Researcher: Which surface of the target, a DUF504 domain-containing protein from the TACK group, does this nanobody cover?

The target sequence is MVFTIRNFLNMLKWSKKENPSKYRIIYLSRGAPNDREELTADAITGIYSRGFEYERRGKKVYIPYHRIIKIENIETGEIVYKSVKHLGKY

The starting nanobody is QVQLQESGGGLVQAGGSLRLSCAASGTTDSIFAMGWYRQAPGKERELVAGINIGGDPEYADSVKSRFTISRDNAKNTVYLQMNSLKPEDTAVYYCAAFALRGGLKSYWGQGTQVTVSS

Computed backbone of the complex, before any changes:
Amino acid sequence: MVFTIRNFLNMLKWSKKENPSKYRIIYLSRGAPNDREELTADAITGIYSRGFEYERRGKKVYIPYHRIIKIENIETGEIVYKSVKHLGKY
Amino acid sequence: QVQLQESGGGLVQAGGSLRLSCAASGTTDSIFAMGWYRQAPGKERELVAGINIGGDPEYADSVKSRFTISRDNAKNTVYLQMNSLKPEDTAVYYCAAFALRGGLKSYWGQGTQVTVSS
Repeated sequence: MVFTIRNFLNMLKWSKKENPSKYRIIYLSRGAPNDREELTADAITGIYSRGFEYERRGKKVYIPYHRIIKIENIETGEIVYKSVKHLGKY
Repeated sequence: QVQLQESGGGLVQAGGSLRLSCAASGTTDSIFAMGWYRQAPGKERELVAGINIGGDPEYADSVKSRFTISRDNAKNTVYLQMNSLKPEDTAVYYCAAFALRGGLKSYWGQGTQVTVSS
């Protein structure tokens, strides 16, 4: 899944057809409310082999792909990706 | 909606080479990455090499420098050049394509056997 997620995020970043701001990424964040934090994909500042970087509250944060719980299209409600490990937590 | 046709597998002696091909047809304009996976008996399927729509390749550490993935955009075809083959490369090799169609979709070929004799 790492390969698939990384290349999906790269496609969002460089595609003229897709709008990254339409996609919400929810990831496991110990200590946050419900152990979750989220971003829209337009906030991504770097995409790397095993994780991505984004700006959160003015600071750069690195998130490994295996911490991603869900990716969804905000406009349609469509679930793009959902982690099997986190079934039922949404 | 996407069909994948693999070819090029077979039996080869250690140190030899094979070239796998995978042609994609159907609704291919939504594909954002393609790759080769392999599965040996009693083992889980693993990524061997992948390539995105921009042409950026990626390799498993076990095949780095020996295998080369490439893509012919005009033919919607990916190739895996496998050099310096070892018995541990023996597996069924599967082509995969990944697309955004209502969600992330994966499409898989039928698999092609690669057997490397010592």

Modeller: It covers a helix near the target's N terminus, plus a neighbouring strand and loops. On the helix, target Phe3 meets binder Ala33, Leu47 and Phe98, while target Phe8 and Met11 meet binder Phe32 and Leu100. Binder Asn52 hydrogen-bonds to target Asn7, binder Glu58 forms a salt bridge with target Arg6, and binder Leu104 pairs its backbone with target Val80 on the strand.

Numbering is sequential along each chain, not an antibody scheme. All structures here are predicted, and every verdict on binding is computed from their interfaces, not measured. Each mutant is compared with the template, the best design so far.

Researcher: What does p.Pro57Thr+p.Leu104Ile do to the nanobody?

Modeller: The pair is predicted to be helpful, and this mutant becomes the template. In CDR3, Ile104 keeps leucine's contacts with target Phe8 and Val80, including the backbone hydrogen bond, and also reaches Thr4. Binder Asn52 settles closer against target Asn7. Position 57 in CDR2 has no lasting target contact with either side chain. Isoleucine's branching may fit better between helix and strand, but this mutant cannot separate the two replacements.

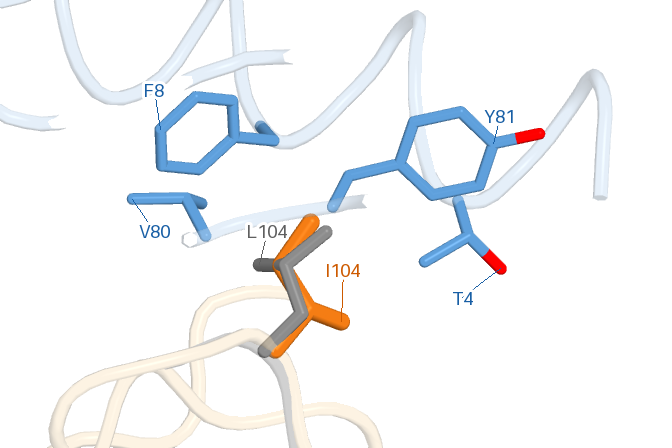
Binder p.Leu104Ile beside target Thr4, Phe8, Val80 and Tyr81, with the old side chain gray, the new one orange and target residues blue. Here and below, any dashes link polar atoms that lie close in one sampled model; the discussion ignores those that don't recur across predictions.

Researcher: And p.Asn52Leu+p.Leu100Ala?

Modeller: That combination is predicted to be severely damaging, and the nanobody can no longer be placed reliably. In the template, Asn52 in CDR2 hydrogen-bonds to target Asn7, and Leu100 in CDR3 lies against target Phe8, Met11 and Glu18. Leucine has no polar side-chain group, and alanine offers much less greasy surface. Either change, or both, could be responsible.

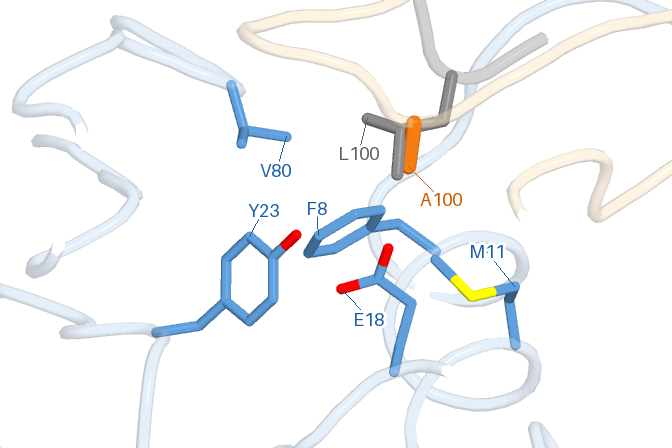
Binder p.Leu100Ala with target Phe8, Met11, Glu18, Tyr23 and Val80.

Researcher: How does p.Phe32Met+p.Leu100Tyr fare?

Modeller: It is predicted to be very harmful, with no trustworthy binding arrangement. The template's Phe32, in CDR1, rests against target Asn7, Phe8 and Met11, sharing the last two with Leu100. Methionine trades a rigid ring for a flexible chain, while tyrosine brings bulk and a hydroxyl to the same patch. Blame cannot be assigned to either alone.

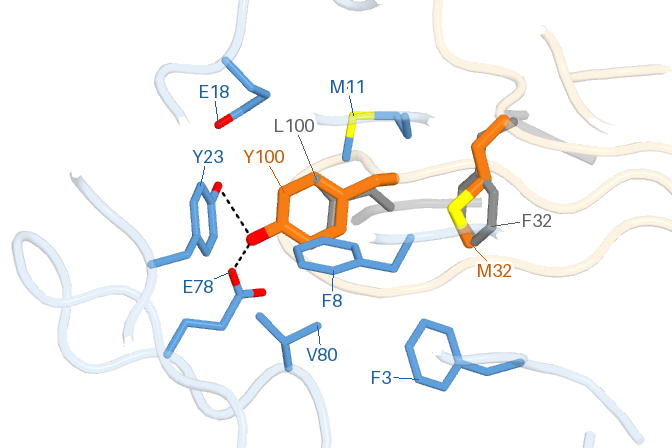
Binder p.Phe32Met+p.Leu100Tyr amid target Phe3, Phe8, Met11, Glu18, Tyr23, Glu78 and Val80.

Researcher: What about p.Asn52Gly?

Modeller: This replacement is predicted to be tolerated, about level with the template, which stays. Glycine gives up the hydrogen bond and only grazes target Asn7. Meanwhile binder Phe32 gains contact with target Thr4, and binder Glu58 with target Phe3. These may compensate, and the hydrogen bond appears dispensable.

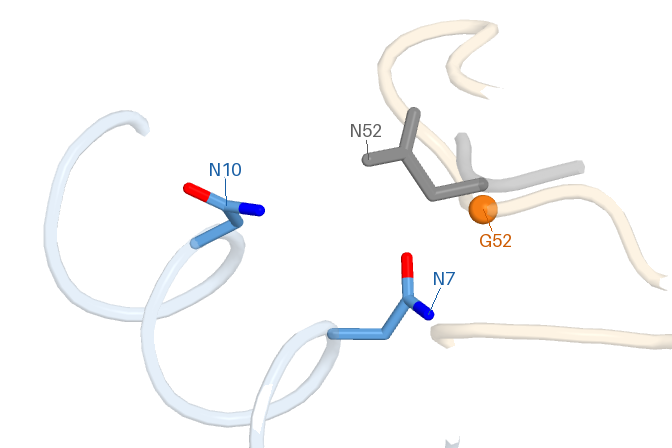
Binder p.Asn52Gly near target Asn7 and Asn10.

Researcher: What happens with p.Phe98Asp+p.Gly103Asp?

Modeller: Together they are predicted to be highly damaging. In the template's CDR3, Phe98 covers target Phe3 and Thr4, and Gly103 skims target Ile79 and Val80. The mutant binds in a different modelled orientation: Asp98 lies against target Leu87 and Tyr90 and hydrogen-bonds to the Gly88 backbone, while Asp103 finds no stable partner. Charges probably suit the original, largely nonpolar surface poorly, though their separate effects are unknown.

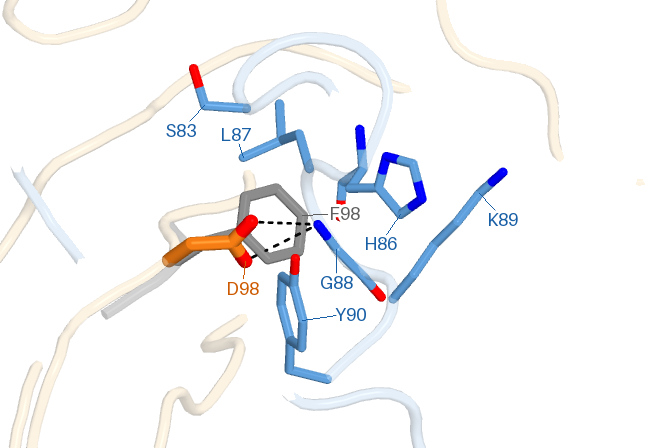
Binder p.Phe98Asp with target Ser83, His86, Leu87, Gly88, Lys89 and Tyr90, the template being superimposed on the mutant's pose.

Researcher: And p.Gly103Ala by itself?

Modeller: Alanine is predicted to be advantageous and is carried forward. Where glycine only brushes target Ile79 and Val80, the new methyl group sits against Val80, and binder Phe32 also picks up target Thr4. A small nonpolar group plausibly fills spare room beside the strand, and it may steady the loop too.

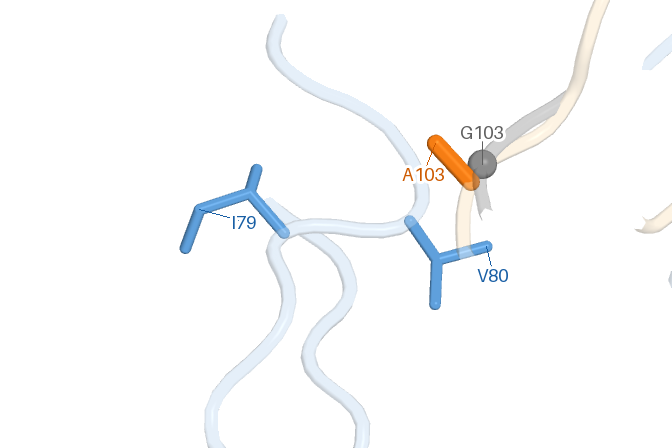
Binder p.Gly103Ala next to target Ile79 and Val80.

Researcher: What is the outcome of p.Phe32Val?

Modeller: It is predicted to be severely harmful, leaving the nanobody's position uncertain. The template's ring spans target Thr4, Asn7, Phe8 and Met11. Valine is hydrophobic too, but presumably lacks the reach and flat face to cover that stretch of helix.

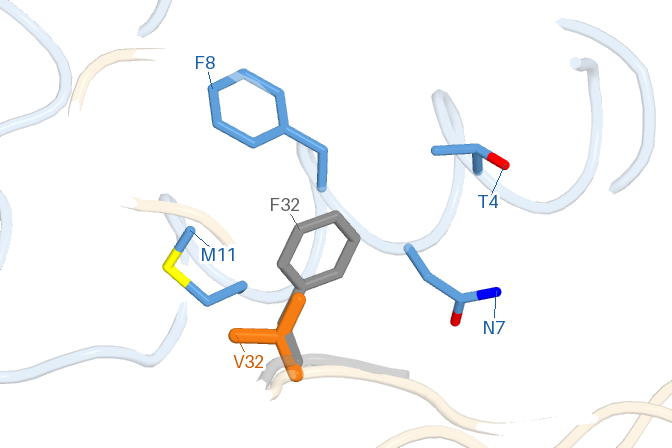
Binder p.Phe32Val, overlaid on the template's pose, with target Thr4, Asn7, Phe8 and Met11.

Researcher: How about p.Glu58Ile?

Modeller: This CDR2 replacement is predicted to be very damaging. The salt bridge to target Arg6 disappears, and isoleucine leans on target Phe3 instead. The extra nonpolar contact seems a poor exchange for pairing the arginine's positive charge.

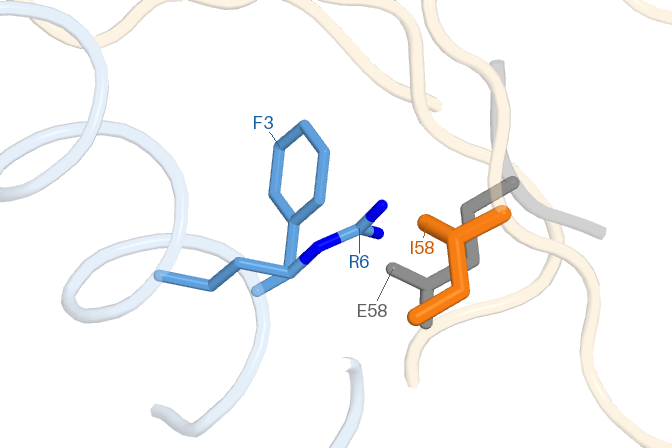
Binder p.Glu58Ile with target Phe3 and Arg6.

Researcher: What does p.Gly102Val do?

Modeller: The mutant is predicted to be harmful, so glycine stays. Gly102 in CDR3 has only glancing contact with target Glu78 and Val80, whereas valine presses against Glu78. That added contact does not itself explain the loss. A greasy group may be a poor neighbour for the carboxylate, or the loop may need glycine's backbone freedom.

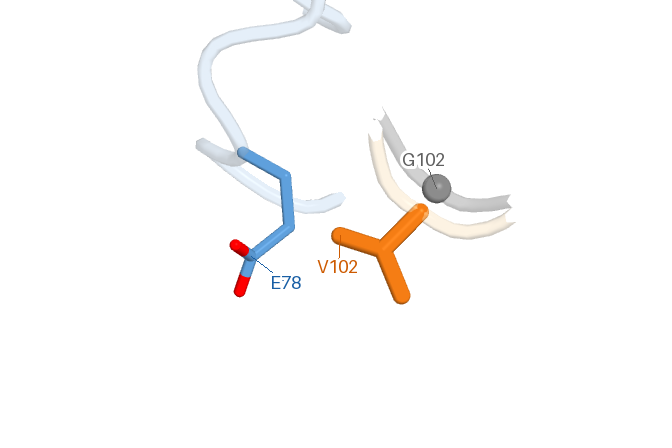
Binder p.Gly102Val beside target Glu78.

Researcher: And p.Leu100Phe?

Modeller: Phenylalanine here is predicted to be helpful and joins the template. It retains leucine's contacts with target Phe8, Met11 and Glu18 and extends to Tyr23 and Val80. The larger ring appears to fill a mostly hydrophobic hollow between the helix and the strands. The earlier tyrosine came with a replacement at binder position 32, so it says little about aromatic rings here.

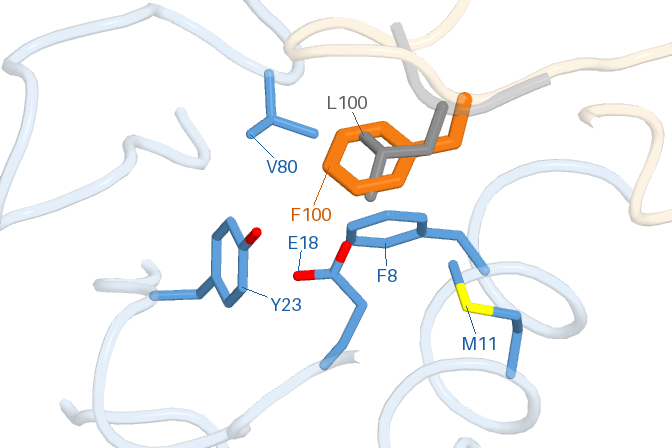
Binder p.Leu100Phe among target Phe8, Met11, Glu18, Tyr23 and Val80.

Researcher: What comes of p.Ile104Leu, restoring the starting residue?

Modeller: The reversal is predicted to be damaging, and isoleucine is kept. Leucine preserves the contacts with target Phe8 and Val80 and the backbone hydrogen bond, and even adds Tyr81. However, binder Phe32 loses target Thr4, and binder Ala103 loses Val80. Isoleucine's shape seems to seat the neighbouring residues better, which suggests that it contributed to the first mutant's gain.

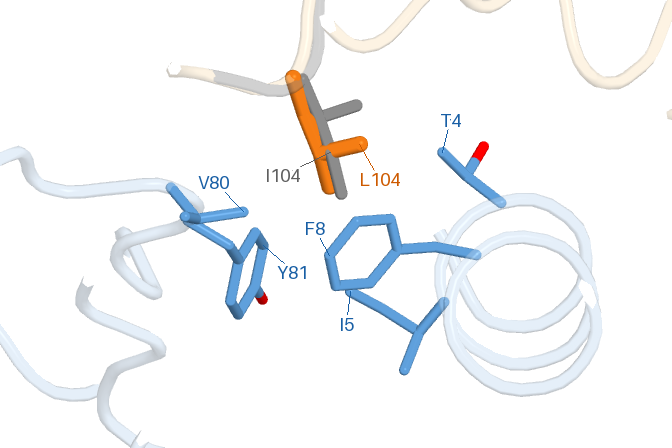
Binder p.Ile104Leu with target Thr4, Ile5, Phe8, Val80 and Tyr81.

Researcher: What about p.Phe32Leu+p.Ile51Glu?

Modeller: This pair is predicted to be strongly harmful, and no dependable complex emerges. Leucine removes the ring lying along target Thr4, Asn7, Phe8 and Met11. Ile51 in CDR2 hardly reaches target Phe3, but a charge there might disturb the nanobody's own packing. The result resembles that of valine at 32, although either replacement could account for it.

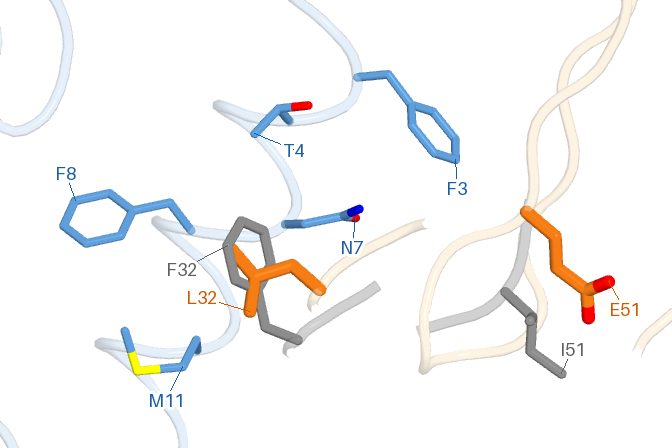
Binder p.Phe32Leu+p.Ile51Glu with target Phe3, Thr4, Asn7, Phe8 and Met11.

Researcher: How does p.Asn52Ile turn out?

Modeller: It is predicted to be highly damaging. Isoleucine still touches target Asn7 but cannot hydrogen-bond to it, and binder Ala33 loses its own contact with Asn7. Since glycine is tolerated, the missing bond alone is an unlikely cause. More probably, a bulky nonpolar group crowds this polar spot, which may also apply to the earlier leucine.

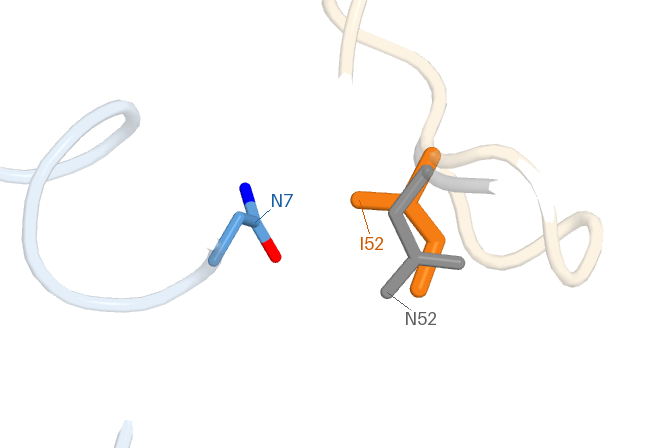
Binder p.Asn52Ile facing target Asn7.

Researcher: And p.Gly50Ala?

Modeller: That replacement is predicted to be very harmful. Gly50 in CDR2 only just meets target Phe3, while alanine makes firm contact with it. The contacts show no obvious penalty, but glycine may leave room that the target's ring needs, so that even a methyl group intrudes.

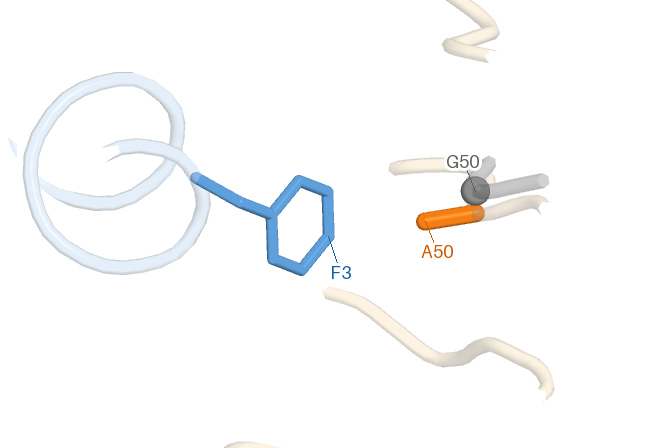
Binder p.Gly50Ala beside target Phe3.

Researcher: What does p.Ala33Leu bring?

Modeller: Leucine at this CDR1 position is predicted to be severely damaging. It touches target Phe3 and Asn7 as alanine does, but binder Phe98 loses its contact with Phe3. The longer side chain probably gets in the way of the snug fit around that ring.

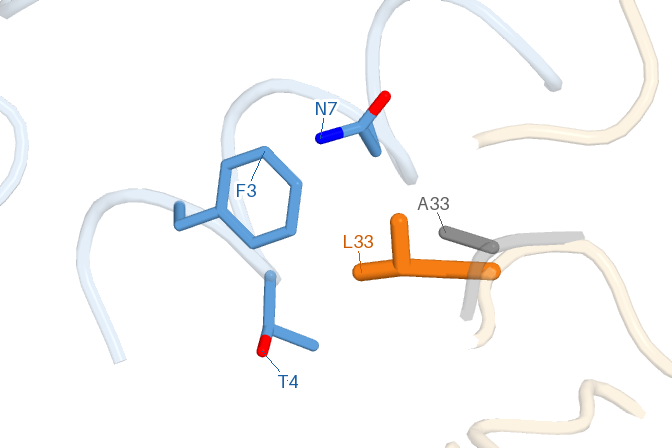
Binder p.Ala33Leu with target Phe3, Thr4 and Asn7.

Researcher: And p.Phe32Thr?

Modeller: Threonine is predicted to be strongly harmful, giving no credible placement on the target. Short and polar, it is unlikely to replace the ring's coverage of target Thr4, Asn7, Phe8 and Met11. Valine has a similar shape and fares similarly, so the lost ring is the likelier cause than the added hydroxyl.

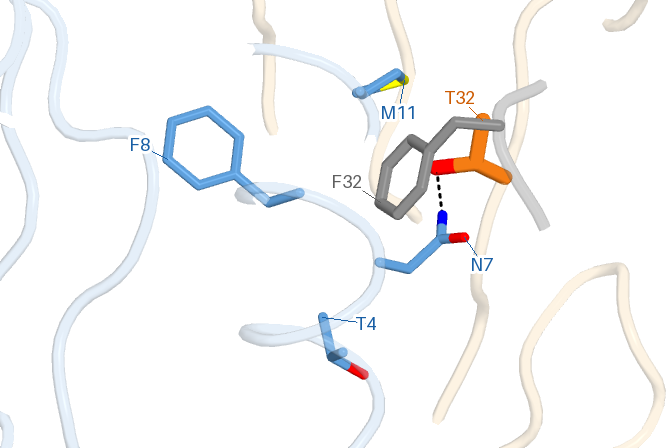
Binder p.Phe32Thr, with target Thr4, Asn7, Phe8 and Met11 drawn.

Researcher: Which design is best overall?

Modeller: The one carrying p.Pro57Thr+p.Leu100Phe+p.Gly103Ala+p.Leu104Ile. It is predicted to bind far better than the starting nanobody, with a confidently modelled interface.

Its sequence is QVQLQESGGGLVQAGGSLRLSCAASGTTDSIFAMGWYRQAPGKERELVAGINIGGDTEYADSVKSRFTISRDNAKNTVYLQMNSLKPEDTAVYYCAAFAFRGAIKSYWGQGTQVTVSS

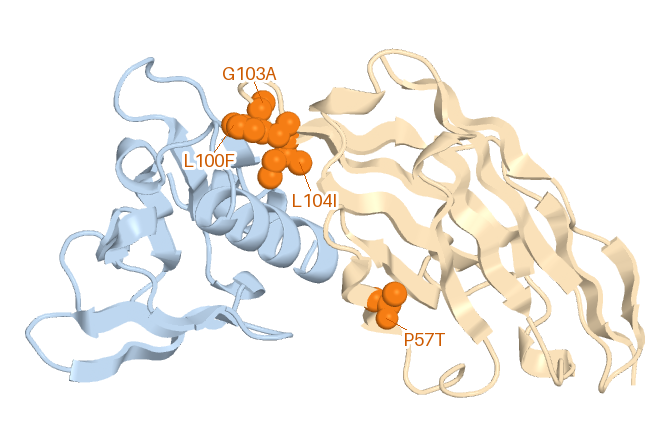
The whole final complex, with the target pale blue, the binder pale orange and the side chains that differ from the start as orange spheres.

Researcher: So what does this target want from a binder?

Modeller: The predictions favor aromatic cover for the patch around target Phe8 and Met11. Binder Phe32 lies along the helix, and every mutant replacing it fares much worse, while Phe100 reaches across to target Tyr23 and Val80. Along the strand, they favor a small alanine at binder position 103 and isoleucine at 104, whose backbone bonds to target Val80. Glycine is preferred over valine at 102.

Around target Phe3, they favor leaving space with binder Gly50 and Ala33, alongside the nonpolar Leu47 and Phe98, though those two are never varied alone. Target Arg6 is best met by the negative charge of binder Glu58, and target Asn7 by asparagine or glycine at binder position 52. The changes to avoid are shrinking position 32, enlarging 33 or 50, putting a bulky hydrophobic group at 52, removing the charge at 58, and introducing aspartates together at 98 and 103.